# Minibinder variants against a GspG domain-containing protein

The target is a type II secretion system protein GspG C-terminal domain-containing protein from Desulfovibrionaceae, possibly represented here by a single domain.

Target sequence: MHHKVKPGAPPARSTDGNKNLEFPGQALYPKAAMTKQAQSPAATKTSALAVWGLVLLTALAAWHFTACFLPWYTGQRAEHFARRLHDLSSLRAALADYHAKYGRYPANAGFDGAIGPKGETKNDWLPELAGEFLPALPRDPAGTSDPDKQYLYHGDGADYKIIVHGSGDCALARKAHPDMVDPTRDCWAYGFWTPGAANW

The site follows a largely hydrophobic helical stretch from target S47 to R77 and includes a neighboring patch around G168 to R174. The binder is a helical miniprotein of 78 residues.

Starting design: DEEEKFKKLFKELLDKADKFLEENPDPTKEQIAEFFDKQYKDVMSDDDFDDEDEPVLIYILIEVKGYILTKVAIKRQQ

Structure prediction before any mutation:
């Protein structure tokens, strides 16, 4: 018990904040009296103005959703998807040029990107391409610090895989470019790979 | 085209809400909650929808709930 005083007052919560209020709170009192409230004309026709207000609010909210929110949201997703496709194509072309020059792809120990496991960032996440083959290394437009939501590269000299990982737009990729959906990650990733890296 | 996917989903869920109200003319809070739990699970298990579509689905379900509550209120006024 709150020694200092009692509860009826605890303020914002009360009755019945305790229980089962509408239905609760009262067992075994005349249930007919409570159910009679459900038949009350006041419950069924109290507020024509409230009903028309609800109709108007529902219509305005639906209009806002379809006219404002939805075009804005889908437009943002489409812009990010277009940039991801552009960046993948640029990376693929740079990797082909690197391979043509050196006879191999850049090698690293495993899938790596601009964001490390603790969210630390590096701009030169694929340094063999920087400058000569790509003026600037691209990054995922979402701009998070989540290492599961970034561009990832793995290469072993002979083969490579470059993917957009965790972007949440794989359904767009599956519709537009189904061959780009990563066979080992399902809809977690899409990108490009040499045939020997398909199962990486 | 994603805009049209979500407009179609909205229309389909409104049609399902109308059917739900035909079958349950004065639905309880529990019946309404069960209806929405089912719709959420059905859409999020569809391969055409990604996890990042969830905020849009939630927005749609809120709109459909407003629609249901409005139709119940209109019927009770009559």
């Amino acid at each position: 018990m709150h020694h200092k005083v009692k509860p009826g007052a605890p303020p914002a919560r009360s009755t019945d904040g305790n229980k089962n209020l509408e239905f609760p709170g009262q067992a075994l009192y005349p249930k007919a009296a409570m159910t009679k409230q459900a038949q009350s004309p006041a419950a069924t026709k109290t507020s024509a103005l409230a009903v028309w207000g609800l109709v108007l609010l529902t219509a305005l909210a639906a209009w806002h959703f379809t006219a404002c929110f939805l075009p804005w949201y889908t437009g943002q997703r489409a812009e990010h998807f277009a940039r991801r496709l552009h960046d993948l194509s640029s990376l693929r072309a740079a990797l082909a040029d690197y391979h043509a020059k050196y006879g191999r792809y850049p090698a690293n120990a495993g899938f790596d990107g601009a964001i490390g496991p603790k969210g630390e960032t590096k701009n030169d996440w694929l340094p063999e391409l920087a400058g000569e083959f790509l003026p600037a290394l691209p990054r995922d437009p979402a701009g998070t610090s989540d290492p599961d939501k970034q561009y990832l590269y793995h290469g072993d000299g002979a083969d490579y895989k470059i993917i957009v990982h965790g972007s949440g737009d794989c359904a767009l990729a599956r519709k537009a470019h189904p061959d780009m959906v990563d066979p080992t990650r399902d809809c977690w990733a899409y990108g490009f790979w040499t045939p020997g890296a398909a199962n990486w | 085209d994603e805009e049209e996917k979500f407009k179609k989903l909205f229309k389909e869920l409104l049609d399902k809400a109308d059917k739900f109200l035909e079958e349950n003319p004065d639905p309880t809070k529990e019946q309404i909650a069960e209806f929405f739990d089912k719709q959420y699970k059905d859409v999020m298990s569809d391969d055409d929808f990604d996890d990042e579509d969830e905020p849009v689905l939630i927005y749609i379900l809120i709109e459909v709930k407003g629609y249901i509550l409005t139709k119940v209120a209109i019927k009770r006024q009559q």

Initially, binder helix 3 runs along the hydrophobic stretch, helix 1 covers the area around target L70 and T74, and the loop before helix 3 meets the G168 patch. All structures here are models, and every effect on binding is a prediction drawn from them, with nothing measured.

## Trial 1: D47W

D47W scores about level with the starting design. Binder D47, in the loop, only grazes target R174, and tryptophan finds no lasting partner. The binder settles differently, but the large ring appears to add no useful surface, and it is not kept.

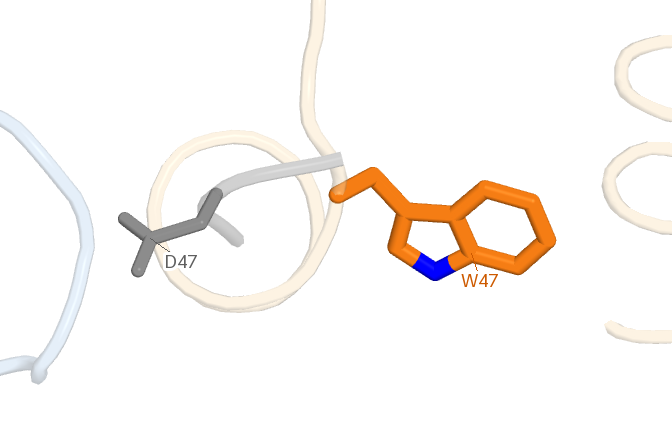
D47W with the old binder overlaid on the new pose, the old side chain gray and the new one orange; target residues, blue in close-ups, are too distant to appear. These views use one predicted model apiece and draw its polar contacts as dashes; some don't hold up in repeat predictions, and the text doesn't count them.

## Trial 2: E3H and F6M

Together, E3H and F6M leave predicted binding essentially unchanged. Histidine lies against target L70 and P71 as glutamate does, while methionine keeps the phenylalanine's contact with target L70 but loses T74. Helix 1 seems to tolerate both replacements, and neither is carried forward.

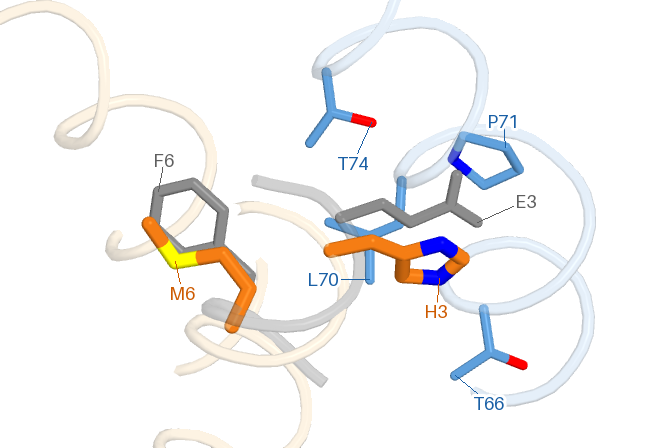
E3H and F6M beside target T66, L70, P71 and T74.

## Trial 3: E3H and E63F

The pairing of E3H with E63F underperforms the starting design in silico. Binder H3 again preserves the contacts with target L70 and P71. Binder F63 gives up glutamate's hydrogen bond to the target A62 backbone and rests against T58, A61 and A62, while the binder moves. The ring may be too bulky here, although neither replacement is tested alone.

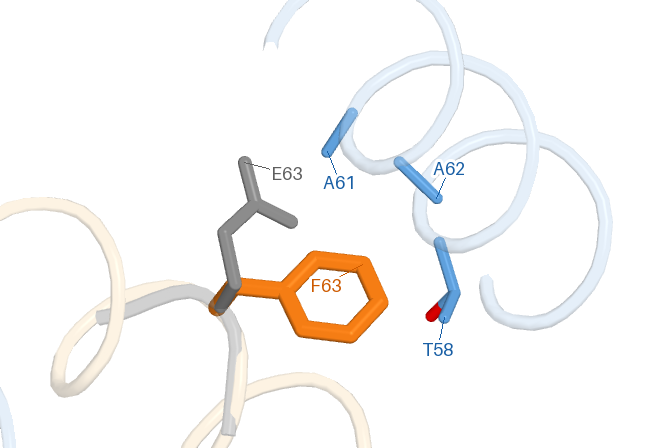
E63F near target T58, A61 and A62, with the old binder overlaid on the new pose.

## Trial 4: D48A

D48A makes no clear difference to predicted binding. The binder loop loses its salt bridge to target K175, and alanine only brushes target A171. In the adjusted pose, binder D50 pairs with target R77, which may offset the loss. The starting design stays in place.

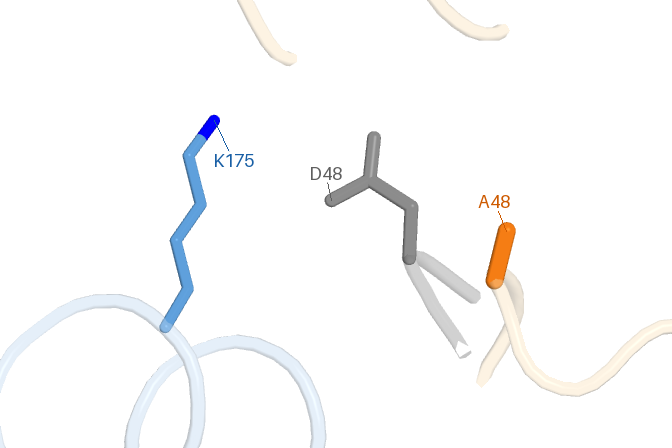
D48A beside target K175.

## Trial 5: Y59G and Q77A

With Y59G and Q77A, the variant scores on a par with the starting design. Binder Y59 hydrogen-bonds to target H64 and leans on F65 and F69, whereas glycine scarcely reaches F65. Shortening binder Q77 removes most of its contact with target A48 and V51. The contacts do not explain why these losses cost so little, and the pair is not kept.

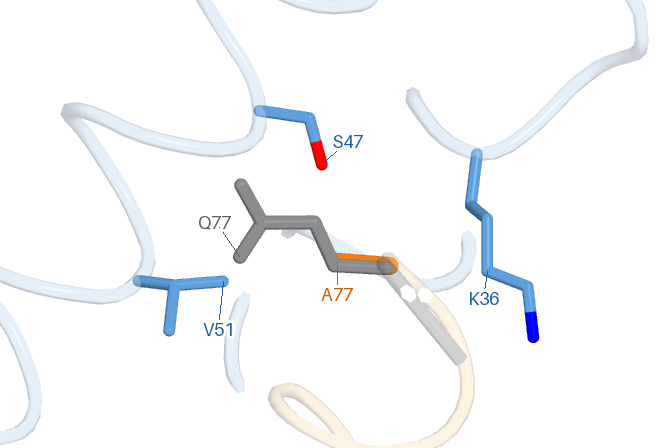
Q77A near target K36, S47 and V51, with the old binder overlaid on the new pose.

## Trial 6: F6N and I60W

F6N and I60W together are predicted to impair binding severely. In the starting design, binder F6 covers target L70 and T74, and binder I60 meets target F65. The variant cannot be placed reliably, so its contacts are unknown. Loss of a hydrophobic ring, crowding by tryptophan, or both could be responsible.

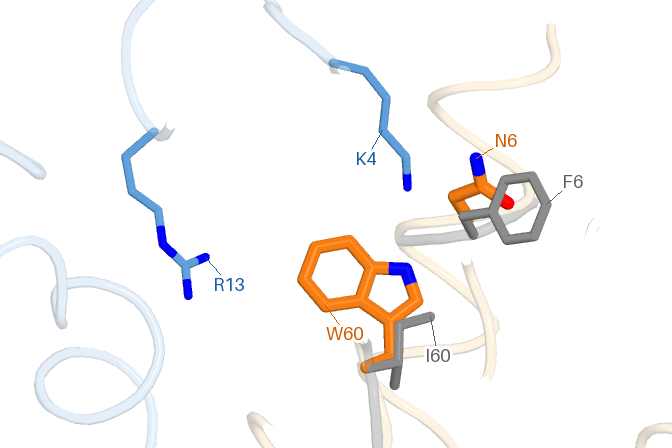
F6N and I60W with target K4 and R13, the old binder overlaid on the new pose.

## Trial 7: E63I

E63I outperforms the starting design in silico. Glutamate, in the middle of binder helix 3, touches target A61 and hydrogen-bonds to the A62 backbone. Isoleucine instead fits against target A61, A62 and F65. A branched hydrocarbon probably suits this nonpolar surface better than a carboxylate, which is costly to remove from water.

Elsewhere, binder D53 gains a hydrogen bond to target Y73, and binder T70 loses its bond to target T58. This variant becomes the best design so far.

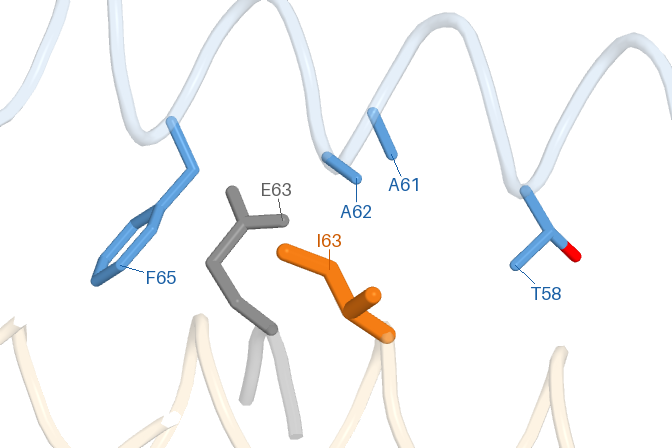
E63I among target T58, A61, A62 and F65.

## Trial 8: F36L

F36L scores much like the best design so far. Binder F36, in helix 2, touches target F23 outside the main site, and leucine makes no persistent target contact. That outlying interaction appears dispensable, though F36 is retained.

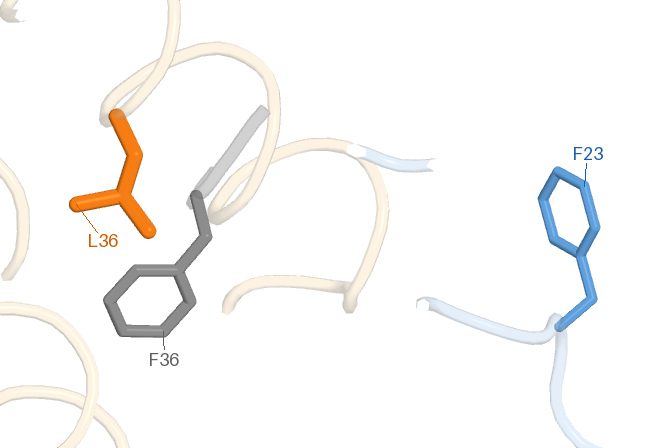
F36L beside target F23.

## Trial 9: F36P and Q77N

Predicted binding holds steady with F36P and Q77N. Proline also loses target F23, while binder N77 keeps the contact with target V51, drops A48 and hydrogen-bonds to the T46 backbone. Proline can distort a helix, and the binder does reposition, but no net penalty emerges. Neither replacement is kept.

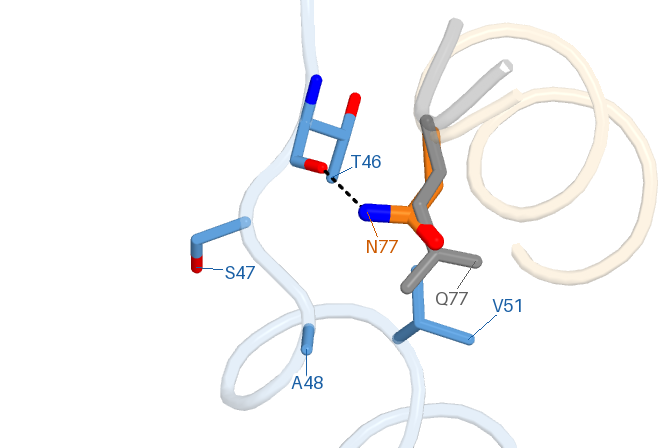
Q77N near target T46, S47, A48 and V51.

## Trial 10: P27S and D47N

The loop replacements P27S and D47N score alongside the best design so far and are not adopted. Neither proline nor serine at binder position 27 engages the target, and N47 loses only a glancing contact with target R174. Both positions seem peripheral.

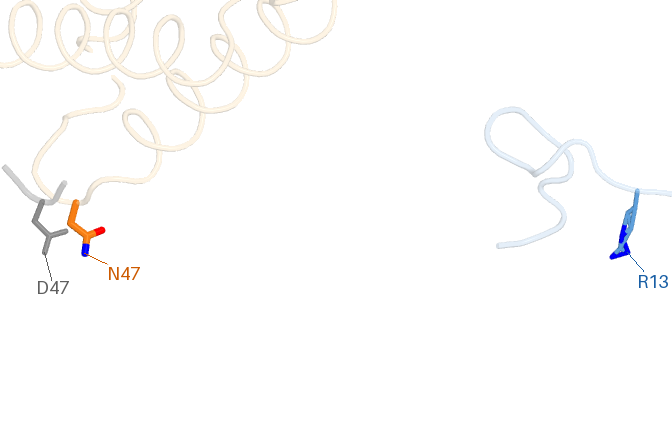
D47N with target R13.

## Trial 11: K7M and E52G

K7M with E52G is predicted to improve binding greatly. Binder K7 only skims target T66 and L70, whereas methionine lays its uncharged, flexible chain against both.

At the start of helix 3, binder E52 forms a salt bridge with target K149, touches G168 and hydrogen-bonds through its backbone to Y73. Glycine gives up the salt bridge, but its backbone keeps the bond to target Y73 and adds bonds to R77 and the G168 backbone. Lacking a side chain probably lets it approach more closely. Binder P55 also settles against target Y73.

This trial cannot divide the credit between the replacements. Both join E63I in the best design so far.

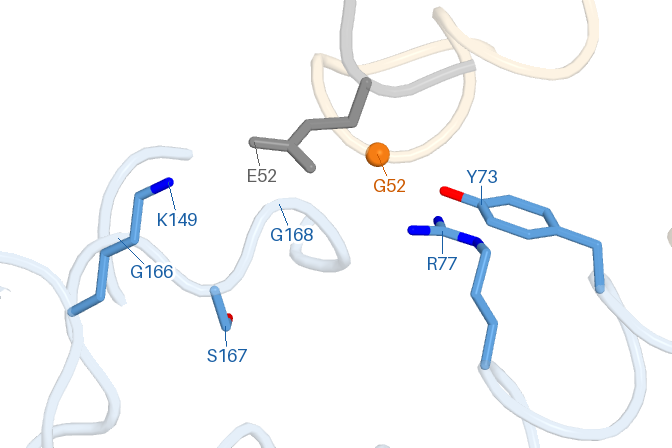
E52G among target Y73, R77, K149 and G166 to G168.

## Trial 12: D50N

D50N scores below the best design so far. Binder D50 forms a salt bridge with target R77 and hydrogen-bonds to the backbone of C170 and A171. Asparagine, similar in size but neutral, keeps the A171 bond and loses the others. Binder G52 also loses its bonds to target R77 and G168, suggesting that the charge helps seat this whole segment. D50 stays.

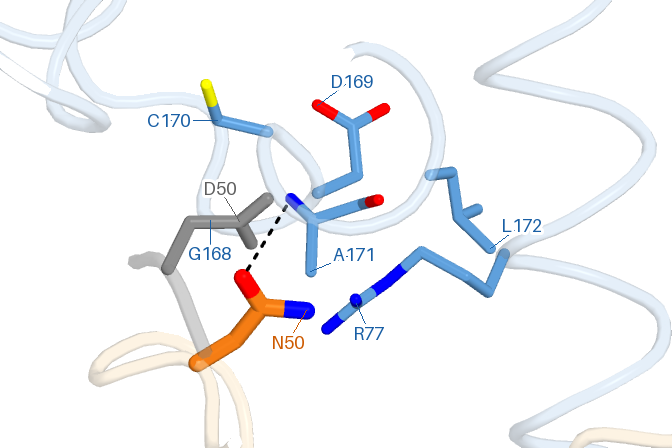
D50N beside target R77 and G168 to L172.

## Trial 13: D53N and I63V

Combined, D53N and I63V underperform the best design so far in silico. Binder N53 exchanges a salt bridge with target R77 for hydrogen bonds to Y73 and R77. Valine at binder position 63 still meets target A61 and A62 but falls short of F65. Either the lost charge or the shorter reach could account for the decline, and both replacements are set aside.

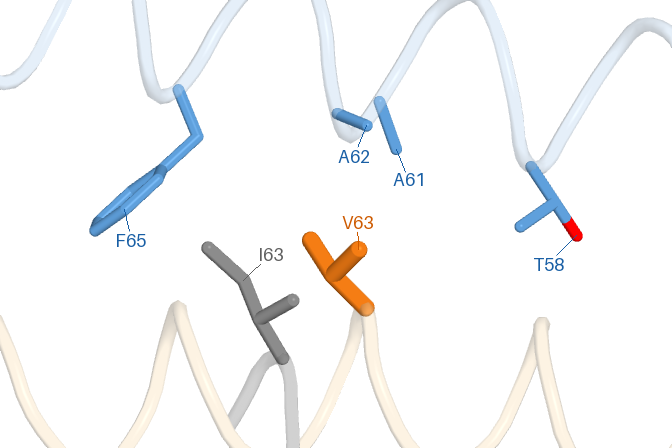
I63V among target T58, A61, A62 and F65.

## Trial 14: G52N

G52N scores far below the best design so far. Asparagine retains the backbone bond to target Y73 but loses those to R77 and G168, merely resting against G168 as glutamate does. Binder P55 also parts from target Y73. Since binder M7 is still present, the result shows that glycine matters in its own right, probably because a side chain obstructs the close backbone approach.

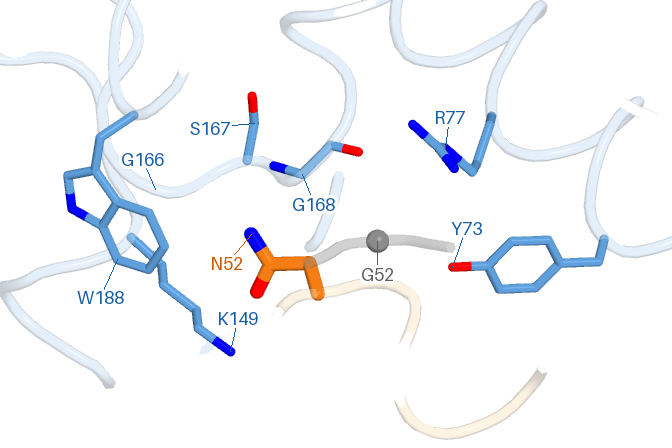
G52N among target Y73, R77, K149, G168 and W188.

## Trial 15: A73Y

A73Y is predicted to impair binding. Binder A73, late in helix 3, lightly touches target L54, and tyrosine reaches target V51 instead. The binder moves, and at the other end of the helix G52 loses its bond to target G168. The added bulk may lever the helix away from more valuable contacts, so alanine remains.

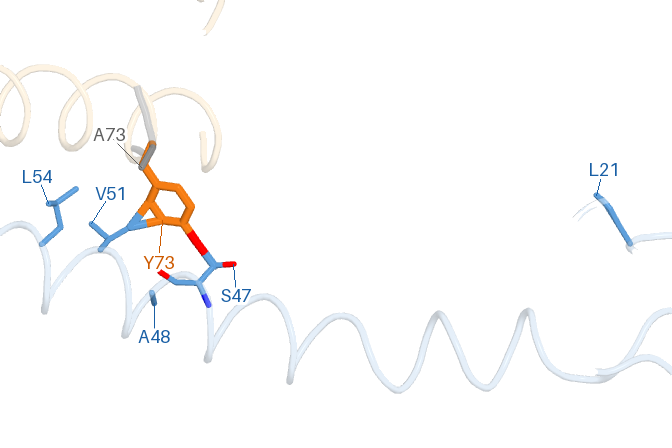
Binder A73Y near target L21, S47, A48, V51 and L54.

## Trial 16: Y67H and A73W

The variant carrying Y67H and A73W scores below the best design so far. Binder position 67 hardly engages target T58 with either side chain. Tryptophan spreads over target A50, V51 and L54, well beyond alanine's reach, yet the binder is displaced and its P55 leaves target Y73. The resemblance to A73Y points to excess bulk, though Y67H may contribute.

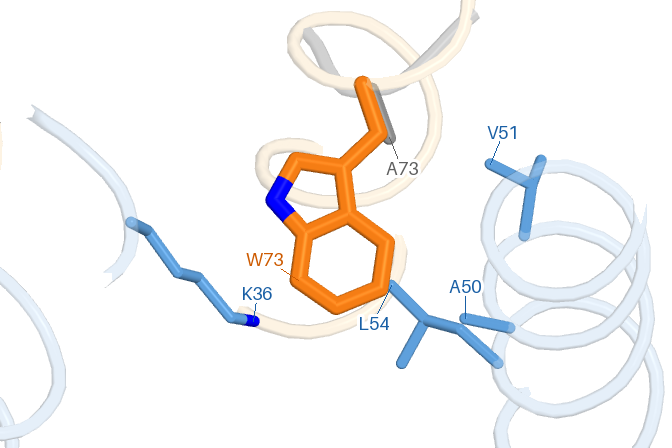
Binder A73W near target K36, A50, V51 and L54, with the old binder overlaid on the new pose.

## Trial 17: E3Q and Q77M

E3Q and Q77M have little joint effect on predicted binding. Binder Q3 touches target L70, P71 and T74 just as glutamate does, suggesting that charge matters little there. Binder M77 keeps glutamine's contact with target V51 and adds A48, without evident benefit. The pair is not adopted.

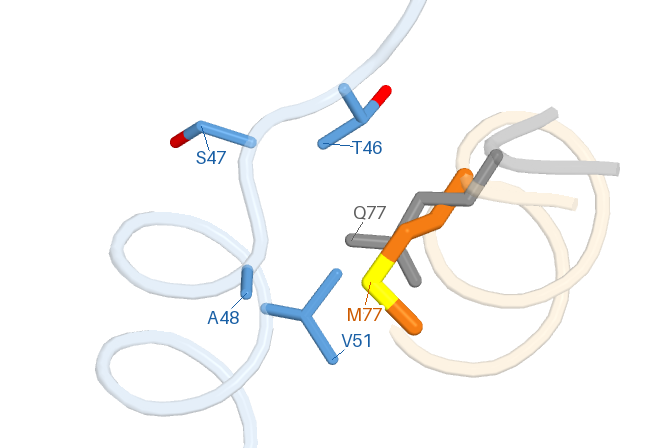
Q77M near target T46, S47, A48 and V51, with the old binder overlaid on the new pose.

## Trial 18: D1S and Q77M

D1S with Q77M roughly matches the best design so far in silico. The binder's first residue has no stable target partner in either form, and methionine again reaches target A48 as well as V51. Extra contact at this helix tip seems to count for little, and neither replacement is kept.

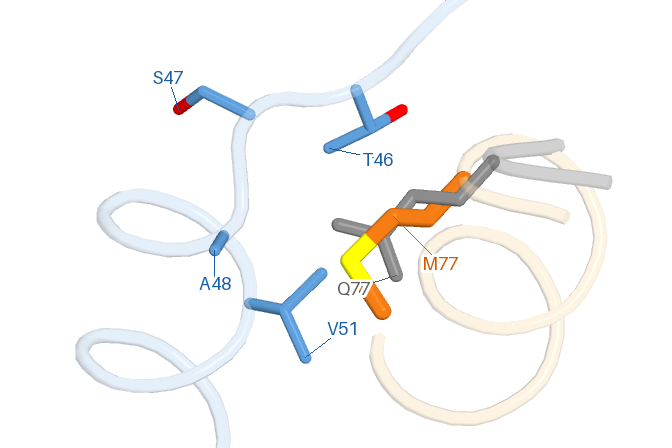
Q77M beside target T46, S47, A48 and V51, with the old binder overlaid on the new pose.

## The design with K7M, E52G and E63I

The best design overall carries K7M, E52G and E63I. It scores far above the starting design, and its interface is modelled with confidence.

Final design: DEEEKFMKLFKELLDKADKFLEENPDPTKEQIAEFFDKQYKDVMSDDDFDDGDEPVLIYILIIVKGYILTKVAIKRQQ

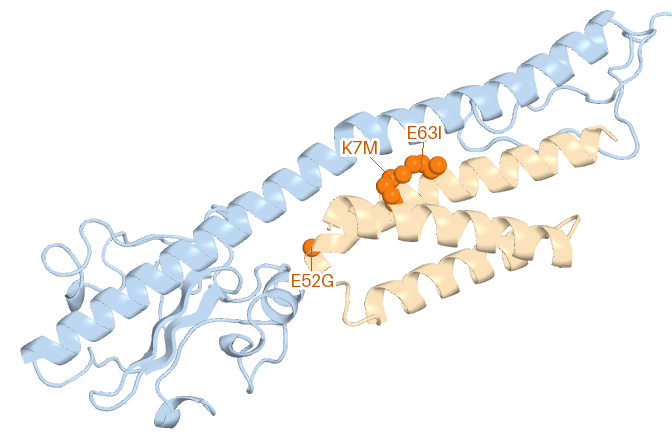
The final complex, with the target pale blue, the binder pale orange and the side chains changed by K7M, E52G and E63I as orange spheres.

## What this target wants from a binder

The predictions favor a close polar fit around target Y73, R77 and G168 to A171. Glycine at binder position 52 appears to allow backbone hydrogen bonding there, while aspartate at 50 links target R77 with the backbone of C170 and A171. Binder D53 also pairs with target R77, though its contribution is not isolated.

Along the hydrophobic stretch, the models prefer nonpolar side chains of suitable size. Isoleucine is the best residue tried at binder position 63, joining binder V56, Y59 and I60 around target F65. In helix 1, binder F6 and M7 cover target L70, and methionine also seems acceptable at position 6.

The predictions argue against a side chain at binder position 52, loss of charge at 50, large aromatics at 73, and F6N combined with I60W. The replacements tried at binder positions 1, 27, 36, 47, 48 and 77 change little, so preserving the fit around binder D50 and G52 looks more valuable than adding contact at the edges.